A nanobody against a GP-PDE domain-containing protein

The starting design is a nanobody that lays its three CDR loops and part of its framework against a GP-PDE domain-containing protein from unclassified Candidatus Omnitrophota. Every structure and every effect on binding described here is computed, not measured. Numbering is sequential along each chain, not by an antibody scheme.

Target: MVELDVQVTLDGRLVIFHDKRLERTTDGRGVLTHTRYADAARLDAGGWFHPRFSGERILLVSQALRRIPPRMGVNLELKRTAAPRPLIRRLLRLLRHVPKQRRILLSSFDPGLIRLAASSRRPRALICRAQPDRSLRQAIRLGCAAWHPFHTLVTPRRVAAAHAAGLRVHAWTVDEVRAARRLTRMGVDGIFTNDPARLARISR

Starting design: QVQLVESGGGLVQVGGSLRLSCVVSGSVDWFYYIGWYRQAPGKRREMVADIDSFGTILYAGSVKGRFTISRDNAKKTSYLQMNNVKPEDTGVYYCRLYADKHYWGQGTQVTVSS

Backbone model:
Amino acid sequence: MVELDVQVTLDGRLVIFHDKRLERTTDGRGVLTHTRYADAARLDAGGWFHPRFSGERILLVSQALRRIPPRMGVNLELKRTAAPRPLIRRLLRLLRHVPKQRRILLSSFDPGLIRLAASSRRPRALICRAQPDRSLRQAIRLGCAAWHPFHTLVTPRRVAAAHAAGLRVHAWTVDEVRAARRLTRMGVDGIFTNDPARLARISR
Amino acid sequence: QVQLVESGGGLVQVGGSLRLSCVVSGSVDWFYYIGWYRQAPGKRREMVADIDSFGTILYAGSVKGRFTISRDNAKKTSYLQMNNVKPEDTGVYYCRLYADKHYWGQGTQVTVSS
């Protein structure tokens, strides 16, 4: 499953973009939610990383989905935004044209976005960096399919509580084999990693 | 309205076998997960087995190698084949389905006797 960071432009287009502002990862300036898609689409989004990637463009979510093999699962991380309702409205319109058989997971740190996304009828997950017991209760109350805690917040008690409510537990970001094995023994159902080759022999 | 009806529970001797069925009815055209959970008296409900829409299966460590989950999409049914049962397998077995949220069956009692 691949993870894509989702944001919305001024004119309501869904793009793959991590930061609130354009300056770190493009040749543009300003806040993405205050930028029209036509203007965002002209920016160089690759040159910041390495000159050989110069000319890479900010993708629409729809363009990214066409590039990803249909059998590959996609985790759409809905980024915190000043425009939550426009983001969700456009997301729901996009998903009406995506087959339900395509494995699409909607995740967010923002429980408000998860609540608004409920009518998509896609599996949802609440991501947690802090206050894990409150976050887990929220994930249960919101009807999430999964709970996505930062790996240091995982305990056997919390895994058992999630499972009793039917939720899967996916820990992030786990790059060390010993940590991944420990989490698997606790009953964690999946692990997000930056280095999947190192961890390939660990059950998930 | 979505309904899950479990059947096949009952009394079984240690080392024996039992097959549970869960039939899904109502207005559900697609579901992402279907699985089995169990609860012994005074214990927390725990996952036993789960199968997703792509055929990926999860088992609890305590049942792996003894229990087998399957799903028949045409009949909207999940089966749990319980082999070599132990006293620890005694409890109420719940079917669980995930579509837009979690749906739970009423449960079926499994009692393992010596």
């Amino acid at each position: 499953m691949v993870e894509l960071d989702v944001q919305v432009t001024l004119d309501g287009r869904l793009v793959i973009f991590h930061d609130k502002r354009l300056e770190r990862t493009t040749d543009g300036r300003g806040v993405l939610t205050h930028t029209r898609y036509a203007d965002a689409a002209r920016l160089d989004a690759g040159g910041w990383f390495h000159p050989r990637f110069s000319g890479e463009r900010i993708l629409l979510v729809s363009q990214a989905l066409r590039r990803i093999p249909p059998r590959m699962g996609v985790n759409l991380e809905l980024k915190r935004t000043a425009a939550p309702r426009p983001l969700i409205r456009r997301l729901l319109r996009l998903l009406r044209h995506v087959p339900k058989q395509r494995r699409i997971l909607l995740s967010s740190f923002d429980p408000g976005l998860i609540r608004l996304a409920a009518s998509s009828r896609r599996p949802r997950a609440l991501i947690c960096r802090a206050q894990p017991d409150r976050s887990l209760r929220q994930a249960i109350r919101l009807g999430c399919a999964a709970w996505h805690p930062f790996h240091t917040l995982v305990t056997p008690r919390r895994v058992a509580a999630a499972h009793a409510a039917g939720l899967r537990v996916h820990a992030w970001t786990v790059d060390e084999v010993r940590a991944a094995r420990r989490l698997t023994r606790m009953g964690v159902d999946g692990i997000f990693t930056n280095d999947p080759a190192r961890l390939a022999r660990i059950s998930r | 309205q979505v309904q899950l009806v479990e059947s096949g529970g009952g009394l079984v001797q240690v080392g024996g076998s039992l097959r549970l069925s869960c039939v899904v009815s109502g207005s559900v055209d697609w579901f992402y997960y279907i699985g089995w959970y169990r609860q012994a008296p005074g214990k927390r409900r725990e996952m036993v087995a789960d199968i997703d829409s792509f055929g990926t299966i999860l088992y609890a460590g305590s049942v792996k190698g003894r229990f087998t989950i399957s799903r028949d999409n045409a009949k909207k049914t999940s089966y749990l084949q319980m082999n070599n049962v132990k006293p620890e397998d005694t409890g109420v077995y719940y079917c669980r389905l995930y579509a837009d949220k979690h749906y739970w069956g009423q449960g079926t009692q499994v009692t393992v006797s010596s």

The binder's CDR1 meets target loops at Lys100–Gln101 and Arg121–Pro123. In CDR2, Asp50 and Asp52 form salt bridges with the target's Arg168 and Arg103, respectively. CDR3 reaches the target's Arg121–Arg124, Gly143–Ala145 and Gly166–Leu167, while the framework rests against the helix bearing Ala160 and Ala164. Each mutant is compared with the template, the best design so far, and every edit is to the binder.

1. Q: Should Trp30Phe be considered a downgrade from the template?

A: No, a predicted upgrade, and it becomes the template. In CDR1, Phe30 lies against the target's Lys100 and Gln101 just as tryptophan does, while the binder's Asp29 loses its salt bridge to Lys100. A smaller ring may fit more comfortably, though the contacts do not explain the gain.

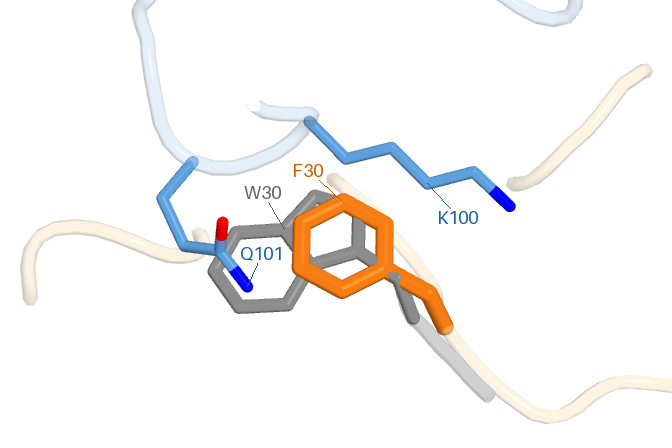
Trp30Phe beside the target's Lys100 and Gln101, with the old side chain gray, the new one orange and target residues blue. The close-ups each come from a single predicted structure, whose polar contacts are dashed; a bond that most other predictions lack is treated as absent in the text.

2. Q: How do Phe30Asn, Tyr32Leu, Asp50Tyr and Tyr98Leu together affect the binder?

A: The mutant probably underperforms the template by far, and has no reliable docked position. The edits remove rings that meet the target's Lys100–Gln101, Arg121–Pro123 and Gly143–Ala145, along with the acid paired with Arg168. Any of these losses could matter.

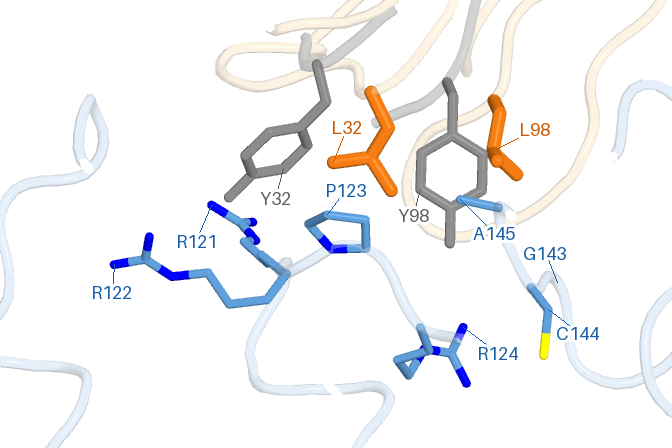
Tyr98Leu and Tyr32Leu with the target's Arg121–Arg124 and Gly143–Ala145.

3. Q: Which label suits Phe54Tyr: beneficial, detrimental or neutral?

A: Neutral, as predicted, so Phe54 stays. This CDR2 ring keeps its contact with the target's Arg102 and Arg103, and the tyrosine adds hydrogen bonds to the backbone of Gln101–Arg103. Meanwhile, the binder's Tyr98 loses its bond to the target's Ala145, which may offset the additions.

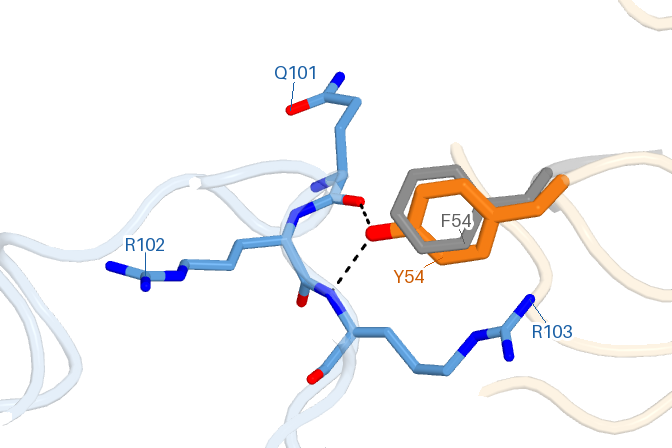
Phe54Tyr with the target's Gln101, Arg102 and Arg103.

4. Q: Say we engineer Leu58Tyr into the binder. Gain, loss or no real change?

A: A large predicted loss. Leu58 in CDR2 rests against the target's Arg168 and Asp189, whereas the mutant cannot be placed with any certainty. Tyrosine is bulkier, but no dependable structure shows whether crowding is responsible.

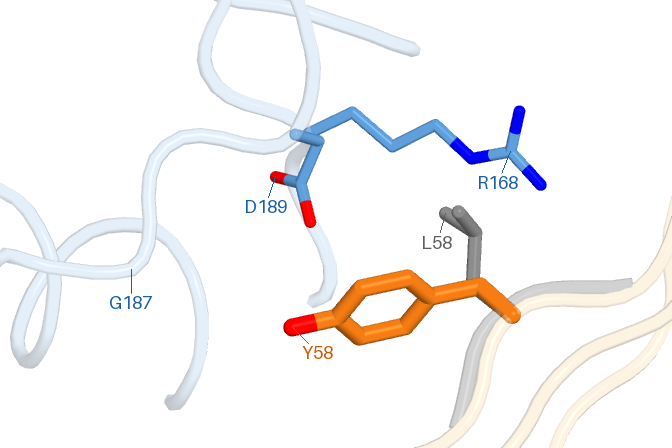
Leu58Tyr, overlaid on the earlier design's pose, with the target's Arg168, Gly187 and Asp189.

5. Q: Should we expect Asp100Gly to leave binding intact, or change it?

A: Change it, much for the better in the prediction, and this is the new template. Both residues hydrogen-bond through their backbone to the target's Arg124, and the aspartate's initial salt bridge to Arg121 is already absent from the Phe30 design. Glycine may let CDR3 settle more easily by shedding a charge that has no steady partner. Elsewhere, the binder's Asp29 regains its bridge to the target's Lys100, and Tyr32 loses its bond to the Arg121 backbone.

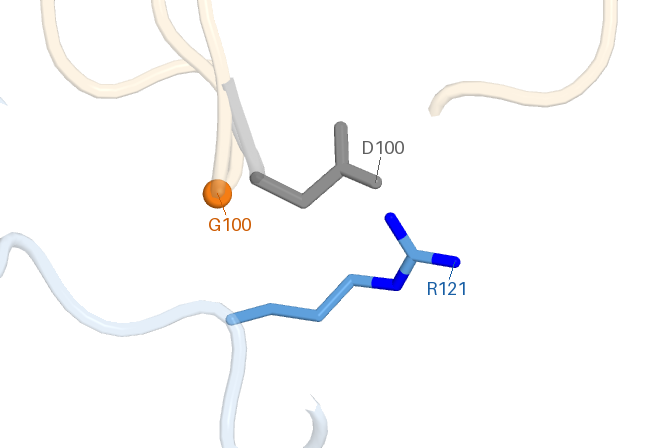
Asp100Gly beside the target's Arg121.

6. Q: Does Tyr98Met make this a better or a worse binder?

A: A much worse one, by prediction, with no trustworthy placement. Tyr98 in CDR3 nestles against the target's Pro123, Cys144 and Ala145 and hydrogen-bonds to the Gly143 backbone. Methionine is hydrophobic but offers neither a flat ring nor a hydroxyl, which suggests that hydrophobicity alone is not enough here.

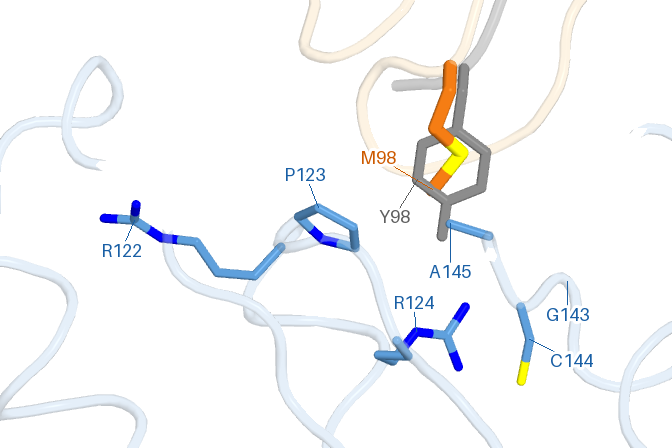
Tyr98Met with the target's Arg122–Arg124 and Gly143–Ala145.

7. Q: Is the combination of Tyr32Leu, Asp52His, Leu58Lys and Gly100Arg a downgrade?

A: Yes, a steep predicted downgrade that leaves the binding mode uncertain. In the template, these positions meet the target's Arg122–Pro123, Arg103, Arg168 and Arg124, respectively. Removing an acid and adding positive charges could repel so many arginines, but the edits' effects cannot be separated.

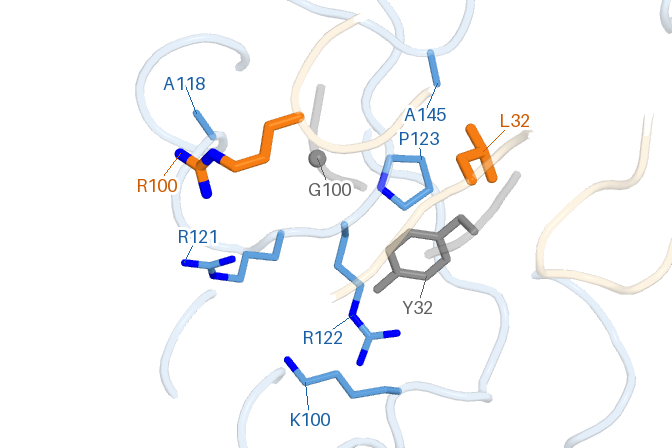
Gly100Arg and Tyr32Leu with the target's Lys100, Ala118, Arg121–Pro123 and Ala145.

8. Q: How does Tyr98Lys compare with the template?

A: It probably underperforms badly, and no convincing complex emerges. Lysine puts a flexible, charged chain where the ring meets the target's Pro123 and Gly143–Ala145. Since uncharged methionine also fares poorly, the loss of tyrosine's shape and hydrogen bonding is a likelier common cause than charge.

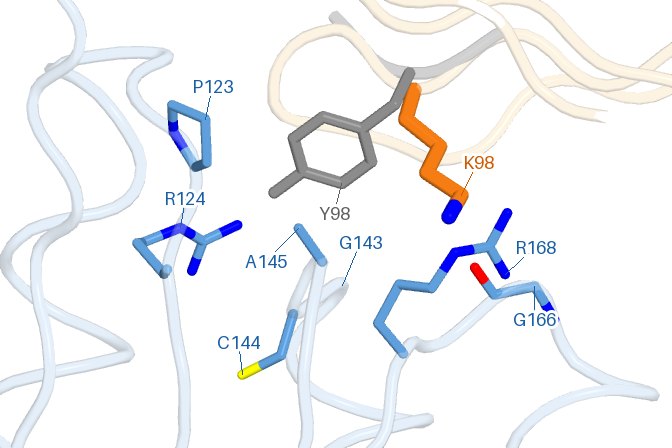
Tyr98Lys, overlaid on the earlier design's pose, with the target's Pro123, Arg124, Gly143–Ala145, Gly166 and Arg168.

9. Q: Now that the template carries Gly100, is Leu58Tyr beneficial, detrimental or neutral?

A: Neutral in the prediction, so Leu58 stays. Leucine sits against the target's Arg168, while tyrosine only grazes it. The same edit is very costly alongside Asp100, so tyrosine is not excluded in itself; perhaps the improved template tolerates it better.

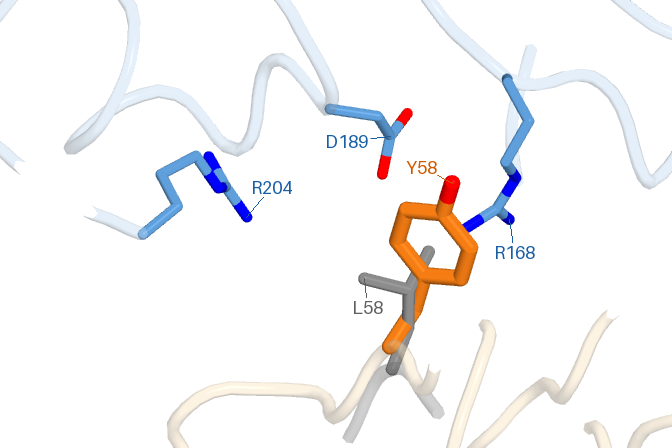
Leu58Tyr with the target's Arg168, Asp189 and Arg204.

10. Q: Say we combine Phe30Tyr, Phe54Tyr, Thr56Lys and Leu58Tyr. Gain, loss or no real change?

A: A predicted gain, and all four edits enter the template. Tyr30 keeps the contact with the target's Lys100 and Gln101. Tyr54 stays against Arg103 and adds hydrogen bonds to the backbone of Gln101 and Arg103, while Tyr58 both lies against Arg168 and hydrogen-bonds to it. Position 56 has no consistent target partner before or after.

Elsewhere, the binder's His102 gains contact with the target's Gly143, Tyr33 leaves Pro123, and Asp29 loses its salt bridge. Rings with hydroxyls plausibly suit this polar surface, but the edits at 54 and 58 are each neutral alone on earlier templates, so the credit belongs to the set.

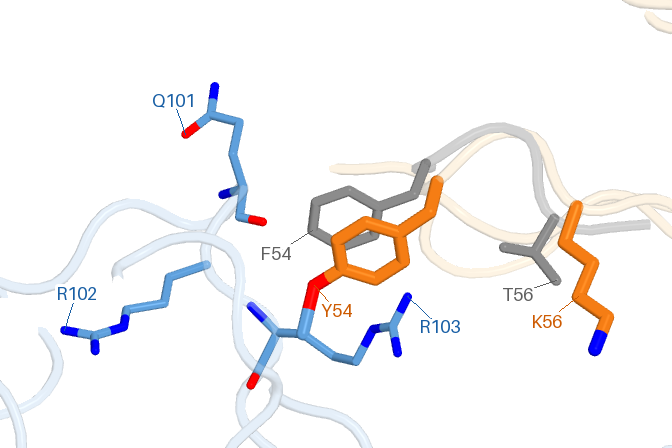
Phe54Tyr and Thr56Lys with the target's Gln101, Arg102 and Arg103.

11. Q: Should we expect Asp29Trp, Tyr32Pro, Asp52Tyr and Tyr98Asn to leave binding intact, or change it?

A: Change it, much for the worse by prediction, with no dependable fit. Both aspartates only brush the target in this template, whereas the two tyrosines cover its Arg122–Pro123 and Gly143–Ala145 loops. Losing Tyr98 might be enough, judging from the single edits there, though proline could also distort CDR1.

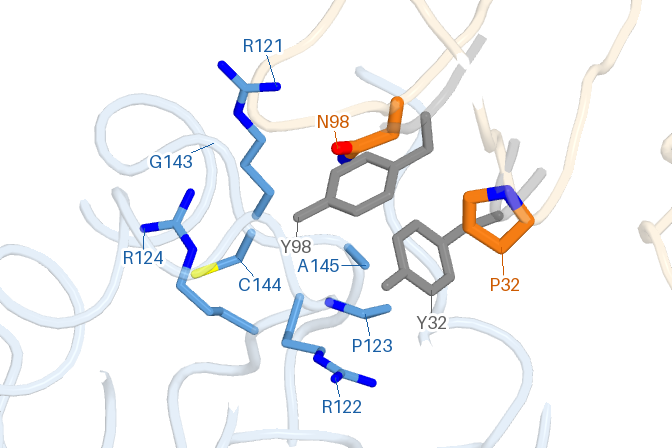
Tyr98Asn and Tyr32Pro, overlaid on the earlier design's pose, with the target's Arg121–Arg124 and Gly143–Ala145.

12. Q: Does Tyr32Asp make this a better or a worse binder?

A: A worse binder, as modelled. Tyr32 in CDR1 lies against the target's Arg122 and Pro123, but aspartate keeps only Pro123 and forms no salt bridge with the nearby arginines. The binder's Asp29 pairs with the target's Lys100 again, yet that apparently cannot replace the ring's broad surface.

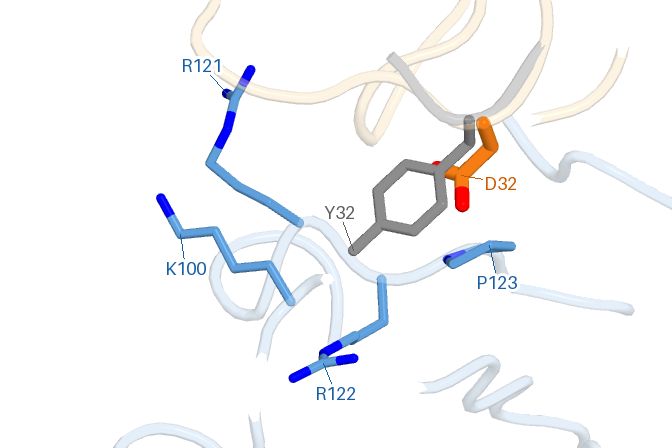
Tyr32Asp with the target's Lys100 and Arg121–Pro123.

13. Q: Should Asp29Glu, Asp50Tyr, Tyr54Phe and Gly100Thr together be considered a downgrade?

A: Yes, a large predicted downgrade, with the docking unresolved. The edits lengthen a marginal acid, remove the one paired with the target's Arg168, strip the hydroxyl facing Gln101 and Arg103, and add a branched side chain near Arg124. Asp50Tyr also appears in the poorly rated second mutant, but its own effect is never isolated.

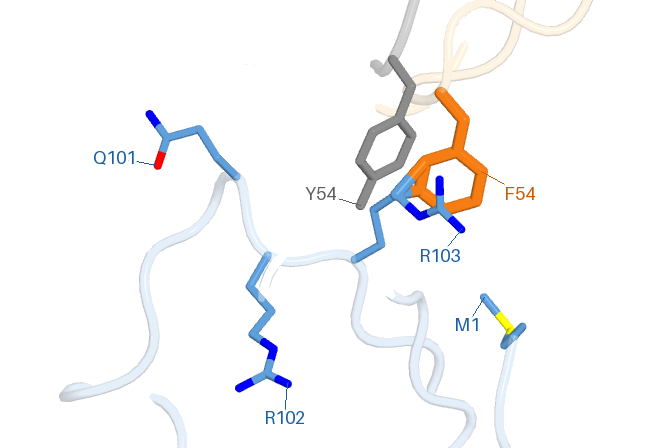
Tyr54Phe with the target's Met1 and Gln101–Arg103.

14. Q: How does Tyr32Gly affect the binder compared with the template?

A: It probably underperforms. Glycine gives up the ring's contacts with the target's Arg122 and Pro123 and finds no lasting replacement. The binder's Tyr30 also leaves the target's Lys100 and Gln101, while Asp29 and Phe31 engage Lys100 and Tyr54 leans on Gln101. Together with the aspartate result, this suggests that the ring supplies useful surface, and it may also help position CDR1.

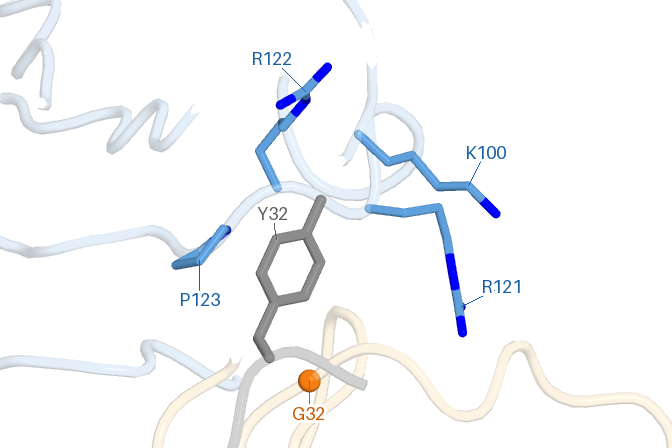
Tyr32Gly with the target's Lys100 and Arg121–Pro123.

15. Q: Which label suits Tyr30Glu, Tyr33Leu, Tyr54Phe and Tyr98Arg together: beneficial, detrimental or neutral?

A: Strongly detrimental in the prediction, with no credible bound arrangement. The replaced tyrosines meet the target's Lys100–Gln101, Arg168, Gln101 and Arg103, and Pro123 and Gly143–Ala145, respectively. The result fits the other substitutions at 98, though the accompanying edits may contribute.

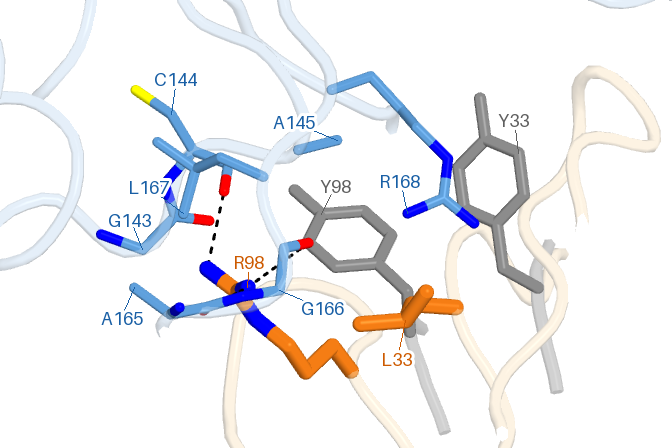
Tyr98Arg and Tyr33Leu with the target's Gly143–Ala145 and Ala165–Arg168.

The best design overall is the tenth mutant, which differs from the start by Trp30Tyr, Phe54Tyr, Thr56Lys, Leu58Tyr and Asp100Gly. It is predicted to bind far better than the starting design, and its interface is modelled with confidence.

Final design: QVQLVESGGGLVQVGGSLRLSCVVSGSVDYFYYIGWYRQAPGKRREMVADIDSYGKIYYAGSVKGRFTISRDNAKKTSYLQMNNVKPEDTGVYYCRLYAGKHYWGQGTQVTVSS

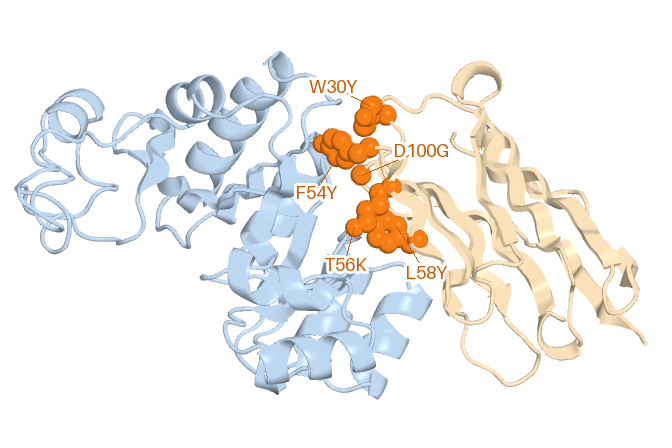
The whole final complex, with the target pale blue, the binder pale orange and the side chains that differ from the start as orange spheres.

What does this target want from a binder? The predictions favor tyrosine at 98, against the target's Pro123 and Gly143–Ala145, and at 32, against Arg122–Pro123. They favor glycine over aspartate at 100, where the backbone makes the bond to Arg124, and phenylalanine or tyrosine at 30, beside Lys100 and Gln101. Tyrosines at 54 and 58 offer hydrogen bonds to the target's Gln101–Arg103 loop and Arg168, but are favored only as part of a combination.

The best design also keeps Asp50 and Tyr33 at the target's Arg168, Arg96 and His102 around Gly166, and the framework's Tyr37, Arg44, Arg45 and Trp104 along Ala160–Gly166, although none is tested alone. The predictions argue against replacing the rings at 32 and 98 and, less directly, against adding positive charge facing the target's arginines. An extra salt bridge or hydrogen bond does not by itself signal better predicted binding: the one from Asp29 comes and goes in better and worse designs alike.